Researcher: The target is a metallo-beta-lactamase superfamily protein from Flavobacterium.

Target sequence: MKNQLPKAETYLVKDTGLVKVYTLVSPGPMFANATHIIELPNELILIDGQFFAQYGQEFRQFAENLQKPITRFYVTHDHPDLYLGTGDAFADVNVYALEEIIASLAKNGPKELNEKLSQIGDLIAEKLSLPTYMQNYLIRFFYLID

Starting minibinder sequence: MLKKGSSKKSLKKFEKFLKKVGDKYYKLYKEGKISFDEALEKYHEEVQPKIKTEDEKDAQQVYNGKFIKKLQNAR

Folding the sequences together gives this model.
């Protein structure tokens, strides 16, 4: 059997009583990608999606362990390390981004997936979940984390 | 902050550097001297400080995937 990649680490980074913010971080050799969950009283909002498929799946499992519905999934940048790992894990969730990110990913996302599949195979998800819903305001995510 | 780009010559030299470091730790792993996780960690510790541009980060992403696959296929 093949060796599995090291597991990501999870942190509770903010707790106001009404809002909790968690961060999942992939291991350093897997680029230390940070993705976040905002836990509200009745829903979860997820922020960014990871690069390797294993960590997209670990991020989904962590969200499911919180036992609240995922109502929004935000992609904050068009860099592949924030969206390539999520295609299969989050196919059922509405994905949001700023208009410029939606346009960039519609143009470049499929090509980037195909290139990475040819280069590194099953380390990458087989499908994309690209943003198709416009985010109406700029959200400064570090206010939620800091 | 990473610079955006590298010259074509500089990037090829960087890719050779990644392969050199990867081959070193692959050999140690294959010989049973370090674990799978240790090979990943030691490779990362050696290459990460050398990354100065976005092109080099992109090359690292591809090579790290190839290095992982190479380690996974060893016995």
């Amino acid at each position: 059997m093949k060796n599995q990649l090291p597991k990501a680490e999870t942190y509770l980074v903010k707790d106001t009583g009404l809002v909790k913010v968690y961060t999942l971080v992939s291991p350093g050799p897997m680029f230390a990608n940070a993705t976040h969950i905002i836990e509200l009283p009745n829903e979860l909002i997820l922020i960014d999606g990871q690069f390797f498929a294993q960590y997209g799946q670990e991020f989904r499992q962590f969200a499911e362990n919180l036992q609240k519905p995922i109502t929004r999934f935000y992609v904050t940048h068009d860099h592949p390390d924030l969206y390539l790992g999520t295609g299969d894990a989050f196919a059922d969730v509405n994905v949001y981004a700023l208009e410029e990110i939606i346009a960039s990913l519609a143009k470049n996302g499929p090509k980037e997936l195909n290139e990475k599949l040819s280069q590194i195979g099953d380390l990458i998800a087989e499908k994309l979940s690209l943003p198709t819903y416009m985010q109406n305001y700029l959200i400064r995510f570090f206010y939620l984390i800091d | 902050m990473l610079k955006k780009g590298s010259s074509k010559k500089s990037l090829k030299k960087f890719e050779k550097f990644l392969k050199k470091v990867g081959d070193k730790y692959y050999k140690l792993y294959k010989e049973g001297k370090i674990s799978f996780d240790e090979a990943l960690e030691k490779y990362h510790e050696e290459v990460q400080p050398k990354i100065k541009t976005e092109d080099e980060k992109d090359a690292q992403q591809v090579y790290n995937g190839k290095f992982i696959k190479k380690l996974q296929n060893a016995r």

Modeller: All structures and outcomes here are computed predictions, not experimental measurements.

Researcher: The first round is p.Gly65His/p.Gln72Arg, in the binder's third helix. Gly65 grazes target Ile120 and Leu123, while Gln72 rests against target Lys2 and hydrogen-bonds to the backbone of Asn3. Does this variant improve binding?

Modeller: No, a large regression is predicted, and the starting design remains the running best. The variant cannot be placed on the target with confidence. Histidine may not fit where glycine sat, but neither swap can be blamed individually.

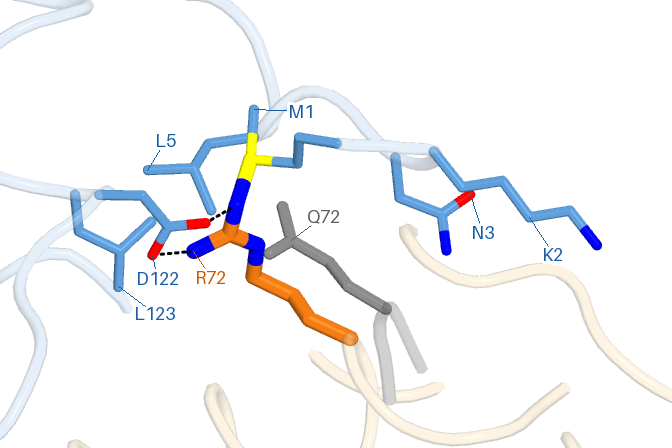
The p.Gln72Arg swap near target Lys2, Asn3 and Leu5, with the old side chain gray, the new one orange and target residues blue. The close-ups each come from a single predicted structure, whose polar contacts are dashed; the description keeps to bonds found in a majority of the models.

Researcher: Binder Lys20, in the first helix, has no lasting contact with the target. How would you describe the impact of p.Lys20Arg?

Modeller: Most likely negligible for predicted binding, so it is not kept. Arginine makes no lasting contact either, as expected when one positive residue replaces another away from the interface.

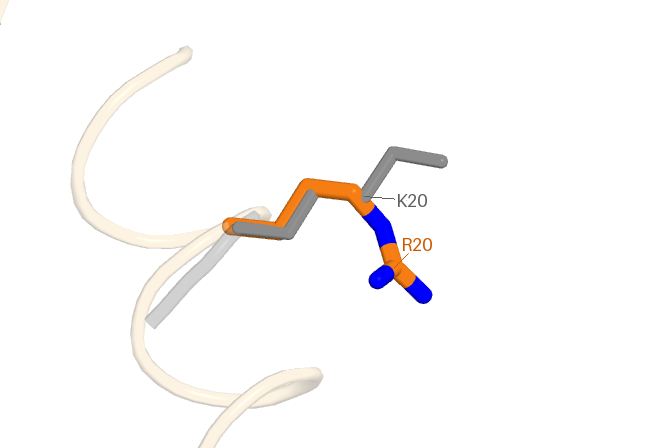
The p.Lys20Arg swap, with no target residue near enough to draw.

Researcher: Now p.Gln72Lys replaces the glutamine that meets target Lys2 and bonds to the Asn3 backbone. Is the binder weaker or stronger?

Modeller: Weaker, by prediction. Lysine touches target Asn3 without the backbone hydrogen bond. Binder Tyr29 also loses its bond to Asn3, and binder Lys69 loses its salt bridge to target Asp122, though it escapes the like charge of target Lys2. Glutamine's neutral amide probably helps hold this end of the target in place.

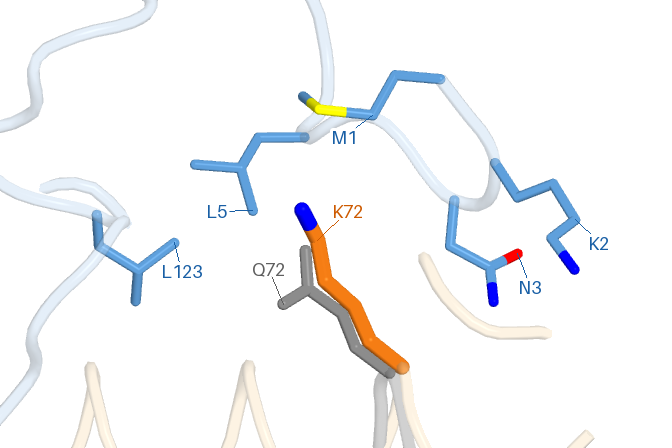
The p.Gln72Lys swap near target Lys2, Asn3 and Leu123.

Researcher: Binder Lys66, in the third helix, only brushes target Gln119 and Ile120. Is p.Lys66Leu predicted to strengthen or weaken binding?

Modeller: It is predicted to strengthen it, and the swap joins the running best. Leucine brushes the same residues, while binder Glu41 gains contact with target Pro29. A nonpolar neighbour may suit Ile120, and leucine favors helices, but the local contacts don't clearly explain the gain.

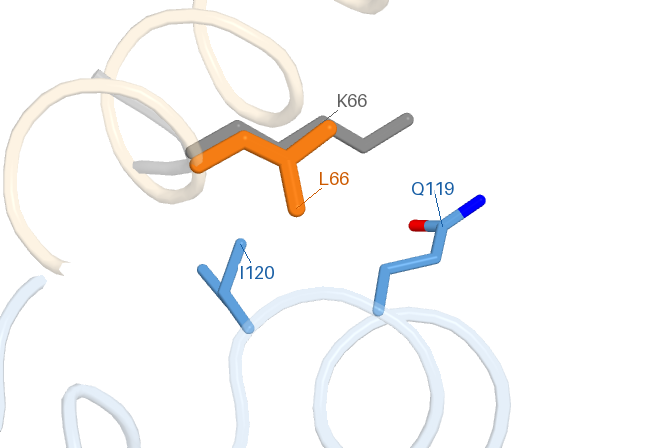
The p.Lys66Leu swap beside target Gln119 and Ile120.

Researcher: One turn away, binder Val62 sits against target Lys116 and Gln119. Does p.Val62Arg reduce binding?

Modeller: Yes, it reduces predicted binding. Arginine merely skims target Gln119 and Ile120, and binder Leu40, Glu41 and Gln60 lose contact with target Met30, Pro29 and Phe31, respectively. A long, positive side chain probably fits poorly beside the positive Lys116, where compact valine can nestle.

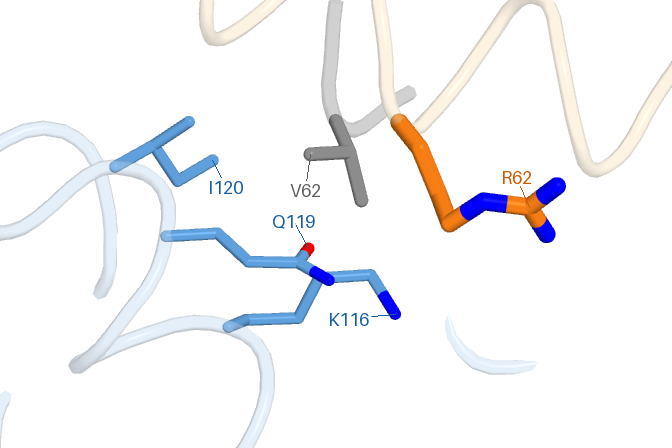
The p.Val62Arg swap near target Lys116, Gln119 and Ile120.

Researcher: The next round is p.Leu40Ala/p.Glu54Asp. Binder Leu40, in the second helix, lies against target Pro6, Pro29 and Met30, and Glu54, in the third, just reaches target His79. Is this an improvement?

Modeller: No, predicted binding is far worse, and no reliable arrangement of the complex emerges. Alanine removes much of a nonpolar side chain that spans two target loops, which is a plausible cause, but the effects of the two swaps cannot be separated.

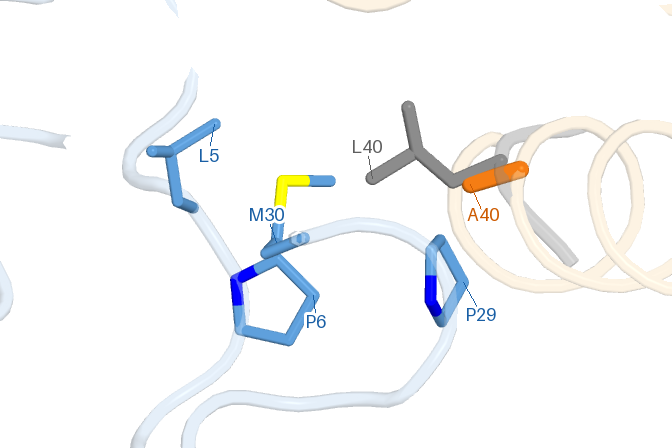
The p.Leu40Ala swap among target Leu5, Pro6, Pro29 and Met30.

Researcher: Binder Asn64, in the third helix, hydrogen-bonds to the backbone of target Pro29 and touches Phe31. What is the impact of p.Asn64Leu?

Modeller: Most likely positive, according to the prediction, and it is carried forward. Leucine gives up the hydrogen bond and settles against target Met30, Phe31 and Phe52, while binder Leu40 slips off target Pro29. Burying this greasy patch probably repays more than the lost bond was worth.

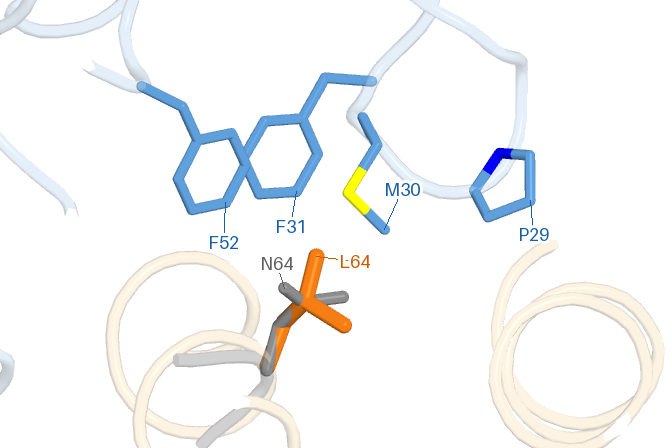
The p.Asn64Leu swap among target Pro29, Met30, Phe31 and Phe52.

Researcher: In the same helix, binder Lys57 forms a salt bridge with target Asp81, and binder Gln60 leans on target Phe31. Weaker or stronger: the binder with p.Lys57His/p.Gln60Asn?

Modeller: Stronger, as modelled, and both swaps enter the running best. His57 hydrogen-bonds to Asp81 and lies against both it and Phe31, which the shorter Asn60 only grazes. Binder Gln61 gains contact with target Lys116, while binder Lys69 loses contact with target Ile120. Histidine's polar ring may suit a spot between an acid and an aromatic residue, though neither swap can take sole credit.

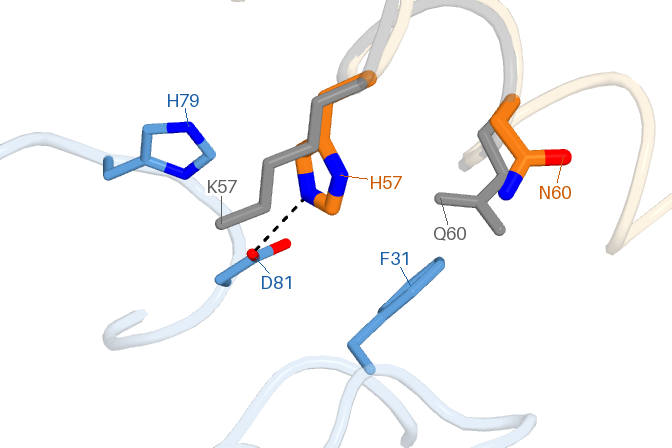
The p.Lys57His/p.Gln60Asn swaps near target Phe31, His79 and Asp81.

Researcher: Binder Leu40 now touches target Pro6 and Met30. Is p.Leu40Trp predicted to strengthen or weaken binding?

Modeller: It is predicted to weaken it. Tryptophan keeps both partners and adds target Pro29, but binder Phe36, His44 and His57 lose packing against target Leu5, Gly28 and Asp81, respectively. The bulky ring may wedge the surfaces apart, costing more elsewhere than it gains locally.

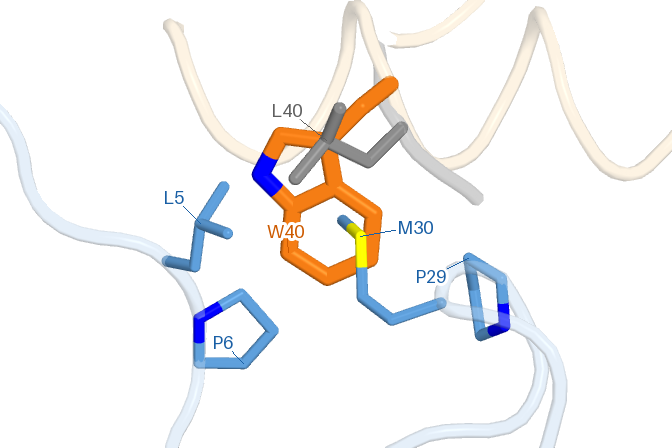
The p.Leu40Trp swap among target Leu5, Pro6, Pro29 and Met30.

Researcher: Binder His44, in the second helix, covers target Gly28 and Pro29 and hydrogen-bonds to the Gly28 backbone. Does p.His44Tyr reduce binding?

Modeller: No, predicted binding holds, and the running best keeps histidine. Tyrosine covers the same two residues without the hydrogen bond, which suggests that this bond adds little.

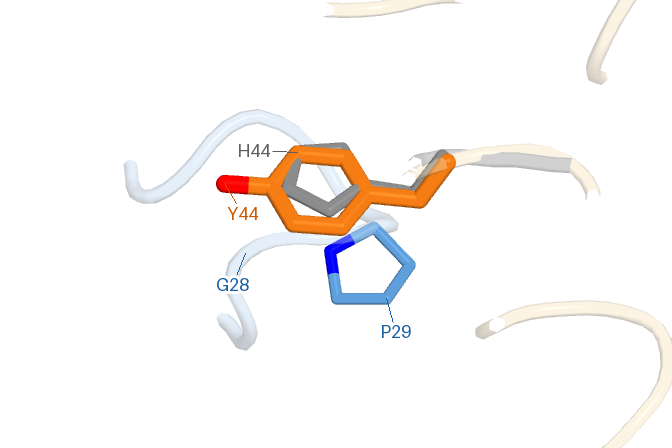
The p.His44Tyr swap beside target Gly28 and Pro29.

Researcher: Back at binder Leu40, with its contacts to target Pro6 and Met30, does p.Leu40Arg represent an improvement?

Modeller: No, it is a large predicted regression. Arginine keeps Pro6 but loses Met30. Binder Lys69 regains target Ile120 and moves clear of target Lys2, evidently without compensating. The likely problem is a charged group on a nonpolar surface, where it must shed water with no opposite charge to pair with.

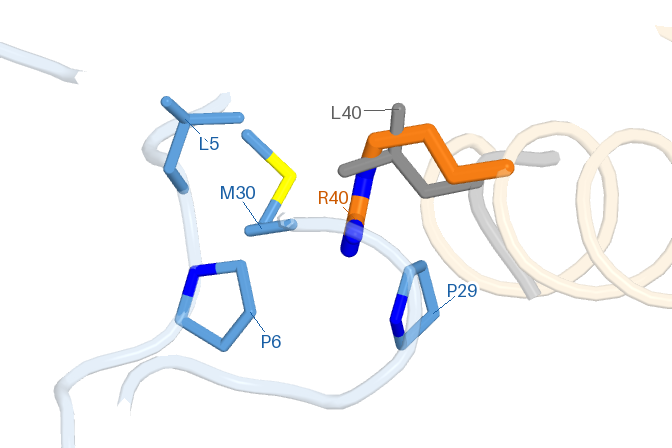
The p.Leu40Arg swap among target Leu5, Pro6, Pro29 and Met30.

Researcher: Binder Gln61, in the third helix, touches target Phe31, Phe51 and Lys116 and hydrogen-bonds to Asp81. How would you describe the impact of p.Gln61Phe?

Modeller: Most likely negative for computed binding. Phenylalanine keeps those packing partners and also presses against target Pro80 and Asp81, but it cannot make the hydrogen bond. Binder His57 also loses its packing against Phe31 and Asp81. The ring may crowd that histidine while depriving the acid of a polar partner.

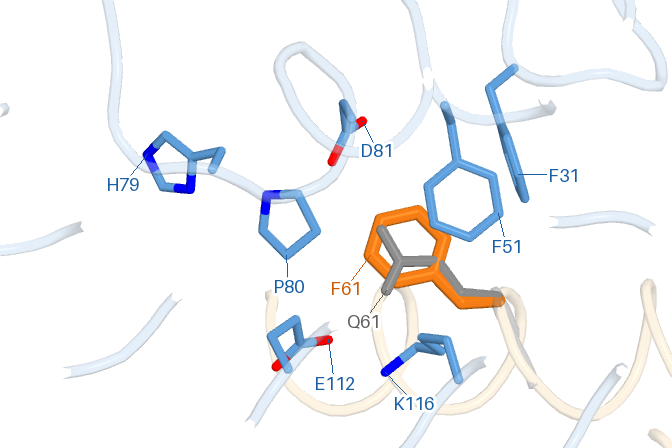
The p.Gln61Phe swap near target Phe31, Phe51, Pro80, Asp81 and Lys116.

Researcher: Binder Phe36, in the second helix, rests on target Asn3 and Leu5. Is the binder weaker or stronger with p.Phe36Thr?

Modeller: Weaker, in the prediction. Threonine makes no lasting target contact, binder Tyr29 loses its hydrogen bond to Asn3, and binder Leu40 and Leu64 both come off target Met30. The large ring probably braces the start of the target chain and supports the surrounding contacts, which threonine seems too short to do.

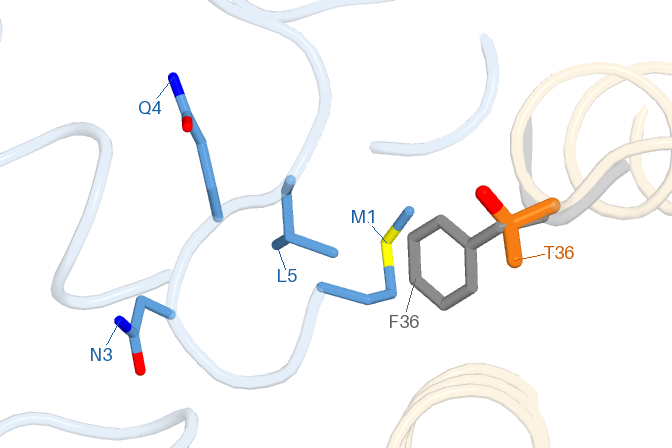
The p.Phe36Thr swap near target Met1, Asn3, Gln4 and Leu5.

Researcher: This round is p.Asp37Leu/p.Leu40Arg, both in the binder's second helix. Asp37 skims target Pro6, and Leu40 meets target Pro6 and Met30. Is the pair predicted to strengthen or weaken binding?

Modeller: It is predicted to weaken it greatly, leaving the binder's placement too uncertain to read contacts from. Since p.Leu40Arg alone does large damage, it probably suffices as an explanation. Leu37 offers no rescue, and its own effect is unknown.

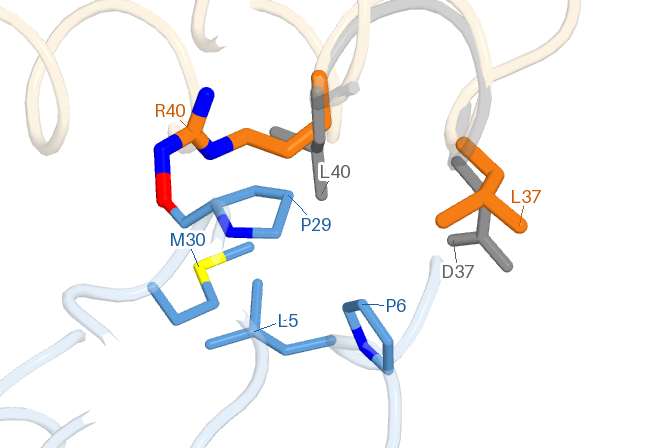
The p.Asp37Leu/p.Leu40Arg swaps near target Leu5, Pro6, Pro29 and Met30.

Researcher: Binder His44 still lies over target Gly28 and Pro29, bonded to the Gly28 backbone. Does p.His44Asp reduce binding?

Modeller: No, modelled binding holds, and the running best is unchanged. Aspartate retains only the Pro29 contact. With both a small acid and a large aromatic tolerated, this position seems to contribute little.

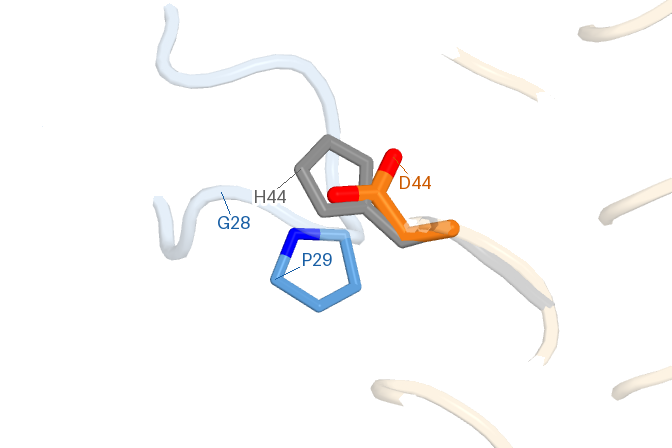
The p.His44Asp swap beside target Gly28 and Pro29.

Researcher: Consider p.Gln61Gly/p.Lys69Phe, in the third helix. Binder Gln61 touches target Phe31, Phe51 and Lys116 and bonds to Asp81. Binder Lys69 forms a salt bridge with target Asp122, touches Leu123 and sits near the like charge of Lys2. Is this variant an improvement?

Modeller: No, the prediction is a large regression. Gly61 only grazes target Phe31 and Ile120, Phe69 finds no stable partner, and binder Ile68 loses target Phe52. A hydrogen bond and a salt bridge disappear together, and glycine may loosen the helix, but each swap's share of the loss is unknown.

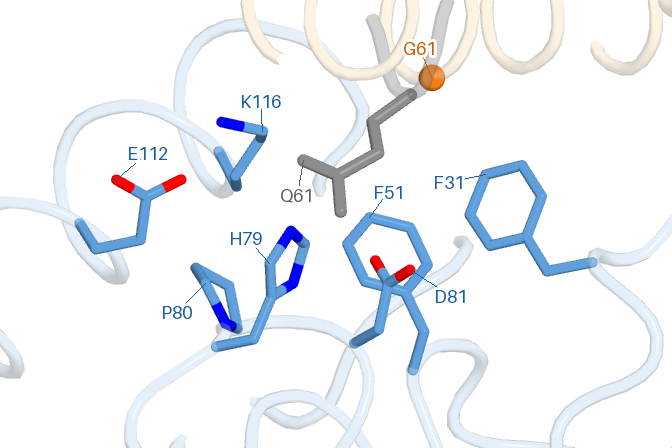
The p.Gln61Gly swap near target Phe31, Phe51, Asp81 and Lys116.

Researcher: Which design is best overall?

Modeller: The one carrying p.Lys57His/p.Gln60Asn/p.Asn64Leu/p.Lys66Leu. It is predicted to bind far better than the starting design, and its interface is modelled with confidence.

Final sequence: MLKKGSSKKSLKKFEKFLKKVGDKYYKLYKEGKISFDEALEKYHEEVQPKIKTEDEHDANQVYLGLFIKKLQNAR

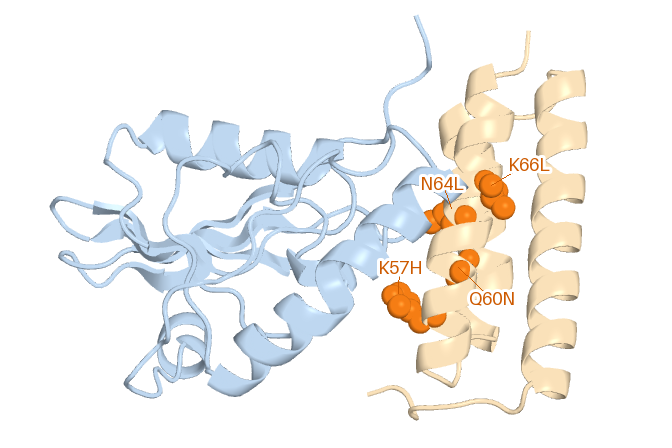
The whole final complex, with the target pale blue, the binder pale orange and the side chains that differ from the start as orange spheres.

Researcher: What does this target want from a binder?

Modeller: The predictions favor well-fitted nonpolar side chains against its loops. That means an aromatic ring at binder position 36 for target Asn3 and Leu5, leucine at 40 for target Pro6 and Met30, and leucine at 64 for target Met30 and Phe31. Leucine is also favored at 66, where it rests against target Ile120 in the final model. Binder Ile68 spans target Leu5, Met30, Phe52 and Leu123, though no swap tests it.

Around that core, they favor specific polar partners: glutamine at binder position 61 for target Asp81, and glutamine at 72 for the target's Asn3 backbone. Histidine at 57 also meets Asp81, but its support comes only in combination with binder Asn60. Binder Lys69 pairs with target Asp122, though its value is never isolated. Compact valine suits position 62, while 20 and 44 tolerate the swaps tried.

They disfavor arginine or tryptophan at binder position 40, arginine at 62, lysine at 72, phenylalanine at 61 and shrinking 36 to threonine. A larger side chain that touches more of the target can still lower predicted binding when its neighbours lose their hold.